Biochemist: An exposed tyrosine sits on a serine-rich loop of our target, a peptidase inhibitor family I36 protein from Actinomycetes. The binder is an antibody Fv, numbered sequentially along each chain.

Target: MRKIRTALAVAVGTAAAIVTLPGTSATAATTAWGSCVQGSVCFYTGSNGTGSVCAWSGADPDWTQGTSKCSWSQTKNVKSVWNRGTSSGYTGVAYYQWKDYTTRKGCTPQGGRGNLAGTYMLKSHRWVDGNCG

Starting Fv: VH: QVQLVQSGAEVKKPGASVKVSCKASGYISKYNVVHWVRQAPGQGLEWMGNIFTLYGATNYAEKFKNRVTMTRDTSISTAYMELSRLRSDDTAVYYCARVDLVARMVYWGQGTLVTVSS VL: DIVMTQSPLSLPVTPGEPASISCRSSQNLSLNPGENLLEWYLQKPGQSPQLLIYKASNRASGVPDRFSGSGSGTDFTLKISRVEAEDVGVYYCFQNVQAPYTFGQGTKVEIK

This is the structural model for those sequences.
Amino acid sequence: MRKIRTALAVAVGTAAAIVTLPGTSATAATTAWGSCVQGSVCFYTGSNGTGSVCAWSGADPDWTQGTSKCSWSQTKNVKSVWNRGTSSGYTGVAYYQWKDYTTRKGCTPQGGRGNLAGTYMLKSHRWVDGNCG
Amino acid sequence: QVQLVQSGAEVKKPGASVKVSCKASGYISKYNVVHWVRQAPGQGLEWMGNIFTLYGATNYAEKFKNRVTMTRDTSISTAYMELSRLRSDDTAVYYCARVDLVARMVYWGQGTLVTVSS
Amino acid sequence: DIVMTQSPLSLPVTPGEPASISCRSSQNLSLNPGENLLEWYLQKPGQSPQLLIYKASNRASGVPDRFSGSGSGTDFTLKISRVEAEDVGVYYCFQNVQAPYTFGQGTKVEIK
């Protein structure tokens, strides 16, 4: 499921860009890393938590189906991730190019956030044990 | 093998602060979390909070969040818990428990008795 | 907060007999389907706690096979197939699925 809250940017580490623009690209100006509630993992189409967002509180083997569909997963790449997961039972969240956890593209440790090395079209994610590198 | 050694017992007066240290020896992956857990005399275990040491992210139980600070120094493999505005009901043994998330191992310190009395 | 409720709170046992401890959570303990983030700890007299079971059913390294964990959803059980004298102490269930993490009240196991 796509969870876009007026997907806006409030910069972490780049706070100078906090400007609300009425009726325009407000997602880039005011809500960086927005719409990511504690306990969730959040995937963004833009750098530094900007653009459209999809968020989950658990694993999803297929972003394109089910009750938690990510509406843009088949048309847009992921550029940044915030893992607000609080579990101490896993190392982090791994994310995959294809459904059913196929072709791991990266892992973001618990509490971590940042830009991906590249941009990837992703279809599944889960929490994982072991090395998150 | 990993061992956790905590700082020694402390006697404090109400209103003071205490800072307990927890030093790890041996290898622990960078993916680790330190829990702080206390146990008042004759009572059960009470989770106070934790720190994910990679990024320094903390989570505190509501009961403690205005009085506790958890930090770490990764260069010396040491975690710290500081509890301020101590009261007599803060008398307890304070444990650190360090979870290596890769090895799936939990290591406990020996405990630090903190006694708060007037 | 997730409330963890243990029963019984006191469990007198005879060596050689089985023992069973129940833990109920106020909500599901799973992030990945089929994996329940429920741990069991034993605190022997005068000692720090030690991990017995993680993810509901996995024995920690060095834990004897007489200890087993089971359950899913909100209902979990620790079983000791044949209690030994060294098994006395207080057993705690613990959820590590989401902060704030929470312990059950503890079950004191003692020789009667």

Structural biologist: Every structure and binding effect here is a computer model's prediction, not a measurement.

Biochemist: Light-chain Asn32, in CDR-L1, hydrogen-bonds to that tyrosine, Tyr90. It also lies against target Trp127 and bonds to its backbone. What does Asn32Asp do?

Structural biologist: The mutant is predicted to bind far more weakly. Aspartate only grazes those residues, and light-chain Leu31 loses its backbone bond to target Ala59. The site probably needs the amide's hydrogen-bond donor, which aspartate lacks.

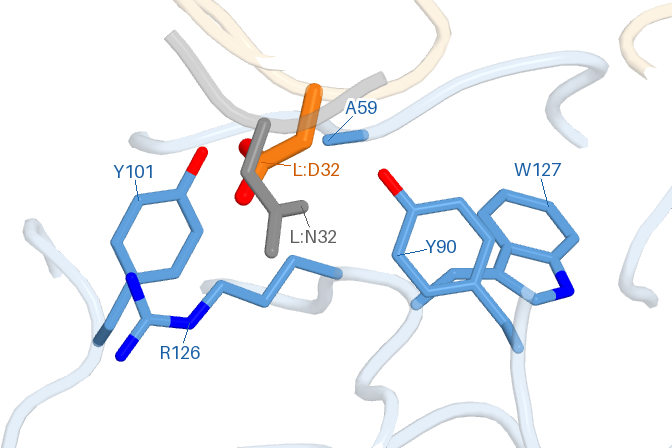
Light-chain Asn32Asp, old side chain gray and new orange, with target Ala59, Tyr90 and Trp127 in blue. In every panel, a dashed line is a polar contact in that particular model; a bond that most other predictions lack is treated as absent in the text.

Biochemist: Heavy-chain Ala57, in CDR-H2, has no lasting contact with the target. What about Ala57Val?

Structural biologist: It is predicted to bind more tightly and becomes the baseline. Valine reaches target Gly111, where its branched side chain likely covers backbone that glycine leaves exposed.

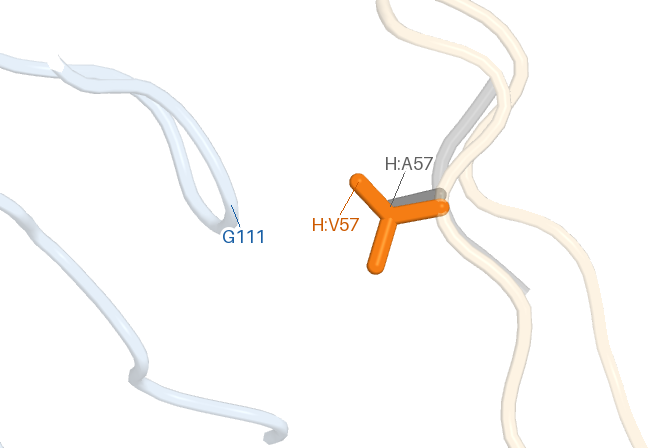
Heavy-chain Ala57Val beside target Gly111.

Biochemist: Light-chain Leu37, in CDR-L1, rests on target Gly89 and Tyr90. How does Leu37Ser fare?

Structural biologist: Predicted binding is about the same, so leucine stays. Serine only brushes target Ser87 and Tyr90, while heavy-chain Leu101 gains a backbone bond to target Gly130, which may compensate.

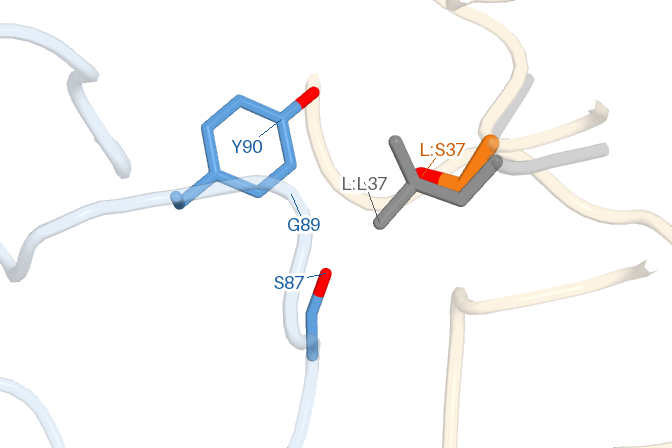
Light-chain Leu37Ser with target Ser87, Gly89 and Tyr90.

Biochemist: Heavy-chain Leu101 itself, in CDR-H3, touches target Ser88, Tyr90 and Thr91. And Leu101Phe?

Structural biologist: Modelled binding hardly moves, and the baseline stands. Phenylalanine keeps those contacts, reaches target Gly89 and makes the backbone bond to Gly130. Leucine apparently covers this loop well enough.

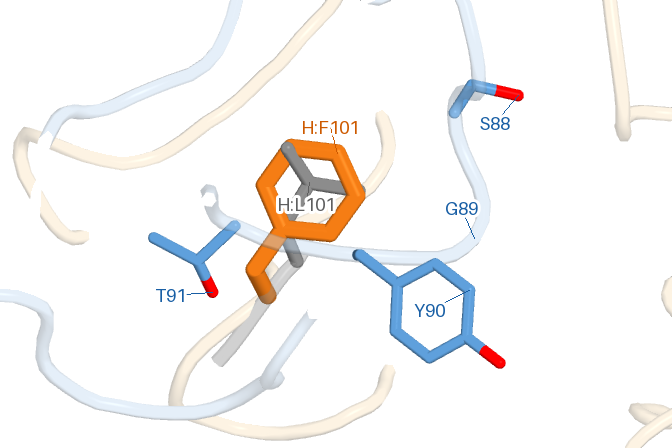
Heavy-chain Leu101Phe with target Ser88 through Thr91.

Biochemist: Back at light-chain Leu37, over target Gly89 and Tyr90, what happens with Leu37Phe?

Structural biologist: Much weaker binding is predicted, so it is dropped. The ring touches the same residues, but light-chain Asn32 no longer lies against target Trp127. Since serine is tolerated, the extra bulk may be distorting CDR-L1.

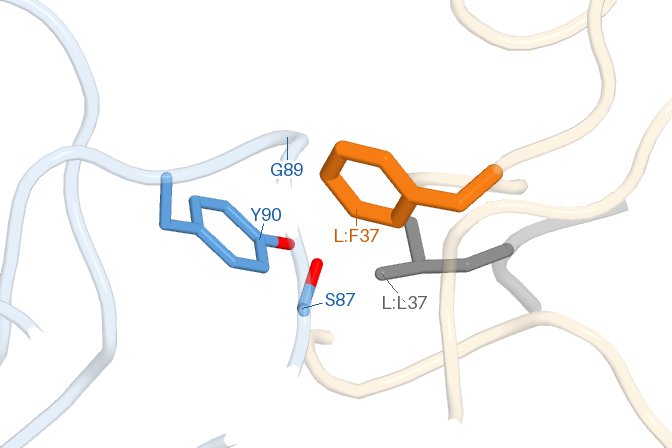
Light-chain Leu37Phe with target Ser87, Gly89 and Tyr90.

Biochemist: Heavy-chain Val33, in CDR-H1, sits against target Ser88. What does Val33Thr change?

Structural biologist: Little in predicted binding, so valine remains. Threonine has nearly the same shape and keeps the contact, and its hydroxyl seems to add nothing.

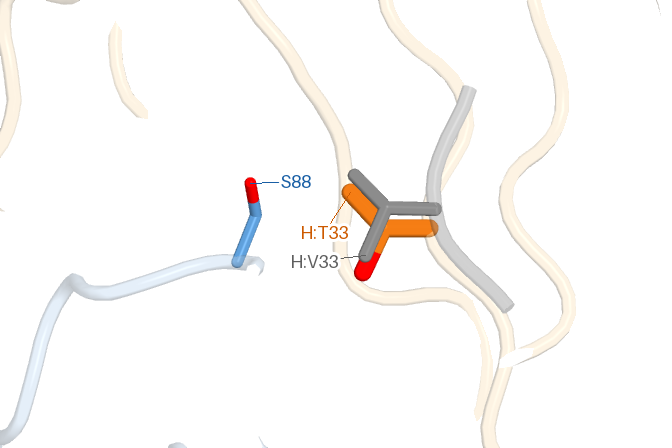
Heavy-chain Val33Thr beside target Ser88.

Biochemist: Heavy-chain Tyr55, in CDR-H2, covers target Pro109, Gly111 and Gly112. What about Tyr55Phe?

Structural biologist: It is predicted to bind about as tightly and is not kept. Phenylalanine covers the same patch, suggesting that the ring does the work against proline and glycine.

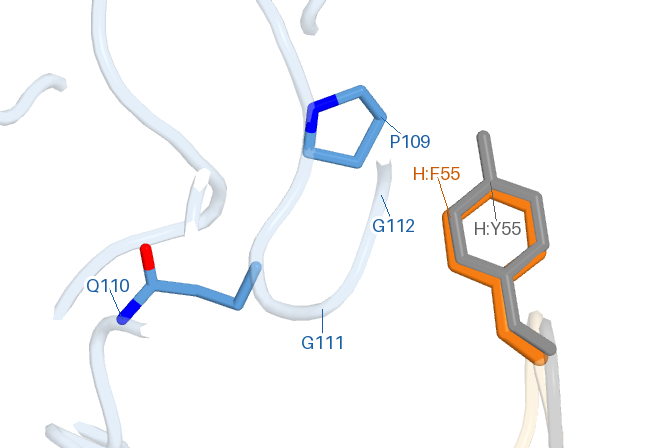
Heavy-chain Tyr55Phe with target Pro109 through Gly112.

Biochemist: And light-chain Leu37Ala, where leucine meets target Gly89 and Tyr90?

Structural biologist: Computed binding stays level, leaving the baseline in place. Alanine merely skims target Ser87, and heavy-chain Leu101 again bonds to target Gly130. Light-chain Asn32 loses its bond to target Tyr90, as in the serine mutant, so that bond looks dispensable.

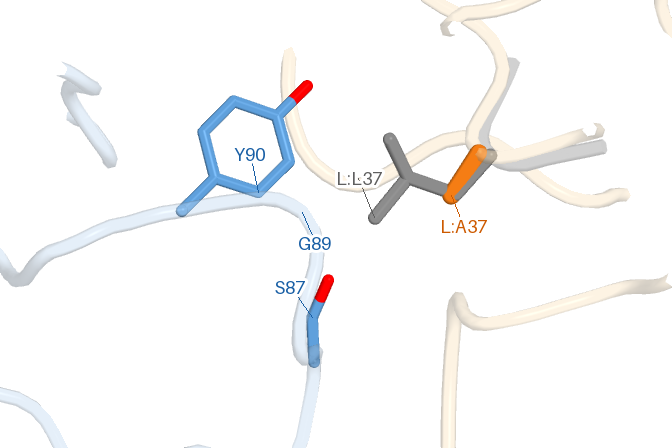
Light-chain Leu37Ala with target Ser87, Gly89 and Tyr90.

Biochemist: Heavy-chain Met105, in CDR-H3, makes no consistent target contact. How does Met105Glu do?

Structural biologist: The prediction is essentially unchanged, and methionine stays. Glutamate finds no target partner either, so its charge probably lies outside the interface.

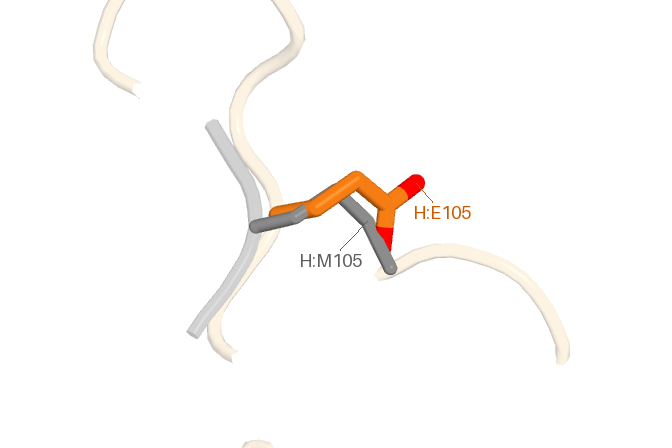
Heavy-chain Met105Glu, with no target residue near enough to draw.

Biochemist: Heavy-chain Tyr31, in CDR-H1, nestles against target Thr91, Pro109, Asn131 and Cys132, hydrogen-bonding to the cysteine's backbone. What follows from Tyr31Phe?

Structural biologist: Expected binding is much the same, so tyrosine remains. The hydrogen bond disappears while the ring contacts persist, which suggests that packing matters more here.

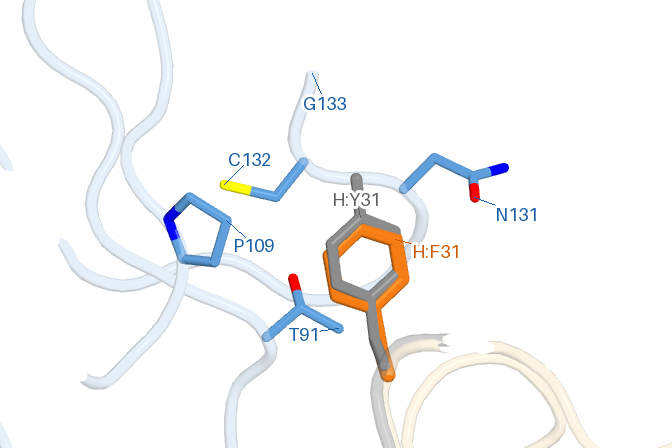
Heavy-chain Tyr31Phe with target Thr91, Pro109, Asn131 and Cys132.

Biochemist: Return to light-chain Asn32, bonded to target Tyr90 and the Trp127 backbone. What about Asn32Trp?

Structural biologist: That mutant is predicted to bind far more weakly and is discarded. Tryptophan gives up asparagine's contacts and leans on target Ala59. Light-chain Leu31 also loses its bond to Ala59 and its packing against Trp127. The large ring probably cannot fit where the amide sits and displaces the loop.

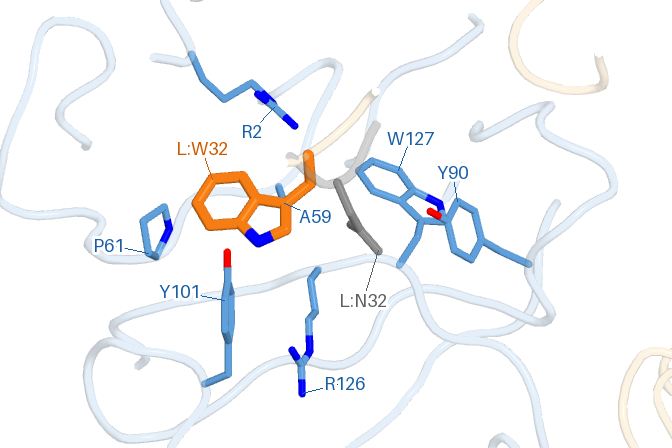
Light-chain Asn32Trp with target Ala59, Tyr90, Arg126 and Trp127.

Biochemist: Light-chain Val97, in CDR-L3, only grazes target Thr86 and Ser87. And Val97Phe?

Structural biologist: No real shift in binding is predicted, so valine stays. Phenylalanine makes the same glancing contacts, presumably because this side chain points mostly away from the target.

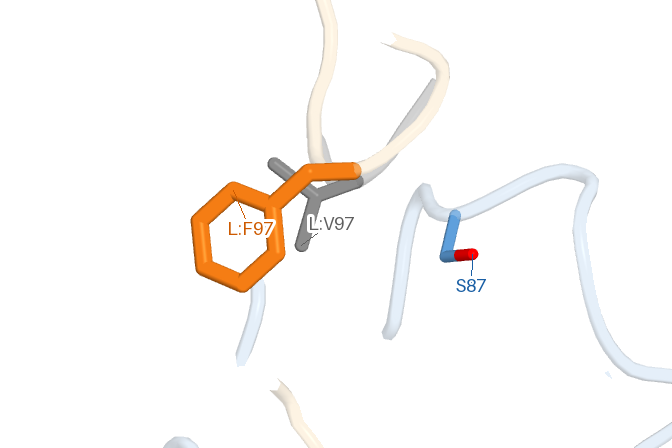
Light-chain Val97Phe near target Ser87.

Biochemist: Light-chain Tyr101, also in CDR-L3, lies along target Thr86, Ser87 and Ser88, bonding to the backbones of Thr86 and Ser88. What does Tyr101Glu do?

Structural biologist: It is predicted to bind far more tightly and joins heavy-chain Ala57Val in the baseline. Glutamate gives up the ring's packing but hydrogen-bonds to both the backbone and the side chain of target Ser88. A carboxylate can accept bonds from a backbone NH and a hydroxyl together, which likely explains the gain. CDR-H3 also gains contacts with target Gly89, Gly130 and Asn131, though heavy-chain Asn59 loses its bond to target Gln38.

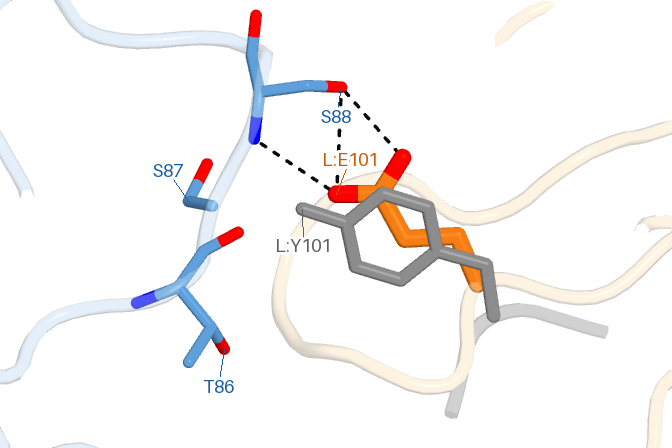
Light-chain Tyr101Glu with target Thr86, Ser87 and Ser88.

Biochemist: In the same loop, light-chain Asn96 bonds through its backbone to target Ser87 and Ser88. How does Asn96Ala compare?

Structural biologist: It roughly matches the new baseline in predicted binding and is not adopted. Alanine keeps those backbone bonds, so the amide seems unnecessary.

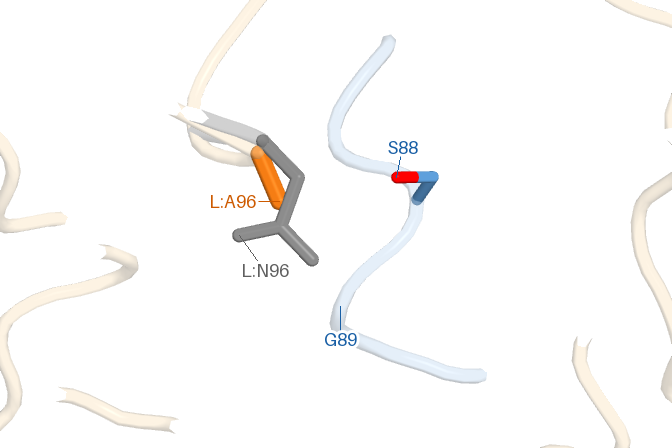
Light-chain Asn96Ala with target Ser88 and Gly89.

Biochemist: Light-chain Asn32 still engages target Tyr90 and Trp127. What about Asn32Gln?

Structural biologist: Predicted binding holds steady, and asparagine stays. Glutamine loses the Tyr90 bond, but touches target Ala59 and keeps both the packing and the backbone bond at Trp127. Aspartate and tryptophan lose these on earlier baselines, so a neutral amide reaching Trp127 appears to be what counts.

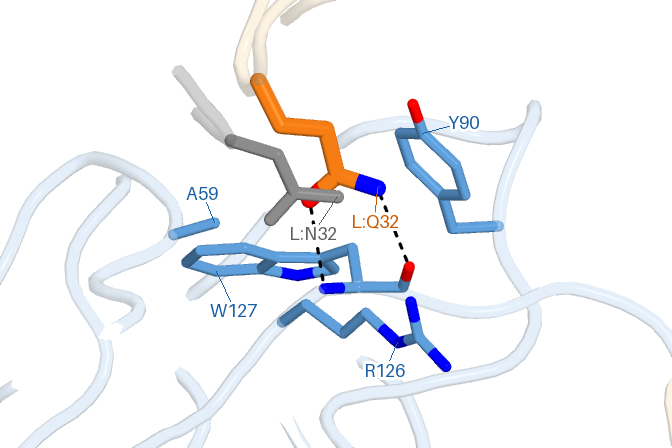
Light-chain Asn32Gln with target Ala59, Tyr90, Arg126 and Trp127.

Biochemist: Heavy-chain Leu101 now touches target Gly89 and Tyr90, with a backbone bond to Gly130. And Leu101Val?

Structural biologist: The mutant is expected to bind about equally, so leucine remains. Valine loses that bond and settles against target Tyr90, Thr91 and Asp129. With phenylalanine also tolerated, this position seems to accept hydrophobic side chains of various sizes.

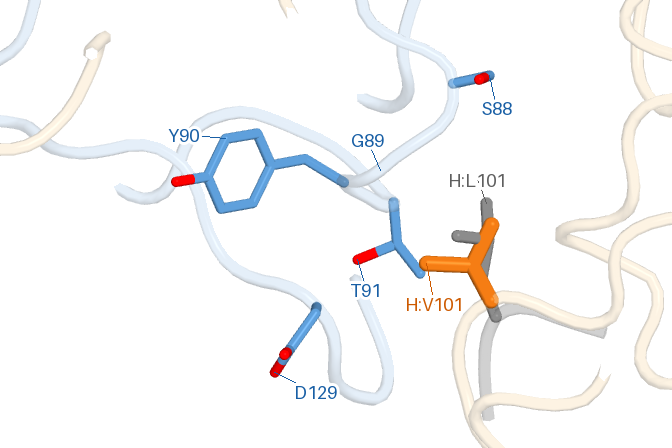
Heavy-chain Leu101Val with target Ser88 through Thr91 and Asp129.

Biochemist: Which design comes out best overall?

Structural biologist: The one carrying the substitutions heavy-chain Ala57Val and light-chain Tyr101Glu. It is predicted to bind far more tightly than the start, with a confidently modelled interface.

Final Fv: VH: QVQLVQSGAEVKKPGASVKVSCKASGYISKYNVVHWVRQAPGQGLEWMGNIFTLYGVTNYAEKFKNRVTMTRDTSISTAYMELSRLRSDDTAVYYCARVDLVARMVYWGQGTLVTVSS VL: DIVMTQSPLSLPVTPGEPASISCRSSQNLSLNPGENLLEWYLQKPGQSPQLLIYKASNRASGVPDRFSGSGSGTDFTLKISRVEAEDVGVYYCFQNVQAPETFGQGTKVEIK

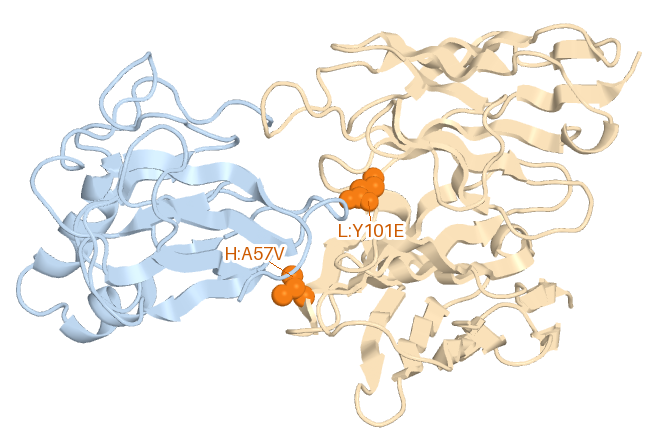
The final complex, target pale blue and binder pale orange, with heavy-chain Ala57Val and light-chain Tyr101Glu as orange spheres.

Biochemist: So what does this target want from a binder?

Structural biologist: The predictions favor glutamate at light-chain 101 to hydrogen-bond with target Ser88, a neutral amide at light-chain 32 for the backbone of target Trp127, and valine over alanine at heavy-chain 57 to cover target Gly111. Rings at heavy-chain 31 and 55 serve with or without a hydroxyl, and leucine, valine or phenylalanine at heavy-chain 101 can lie against target Tyr90. Heavy-chain Arg104 and light-chain Lys55 form salt bridges with target Asp129, though no substitution tests them.

The changes to avoid lie in CDR-L1: aspartate or tryptophan at light-chain 32, and phenylalanine at light-chain 37, where the predictions prefer leucine or something smaller.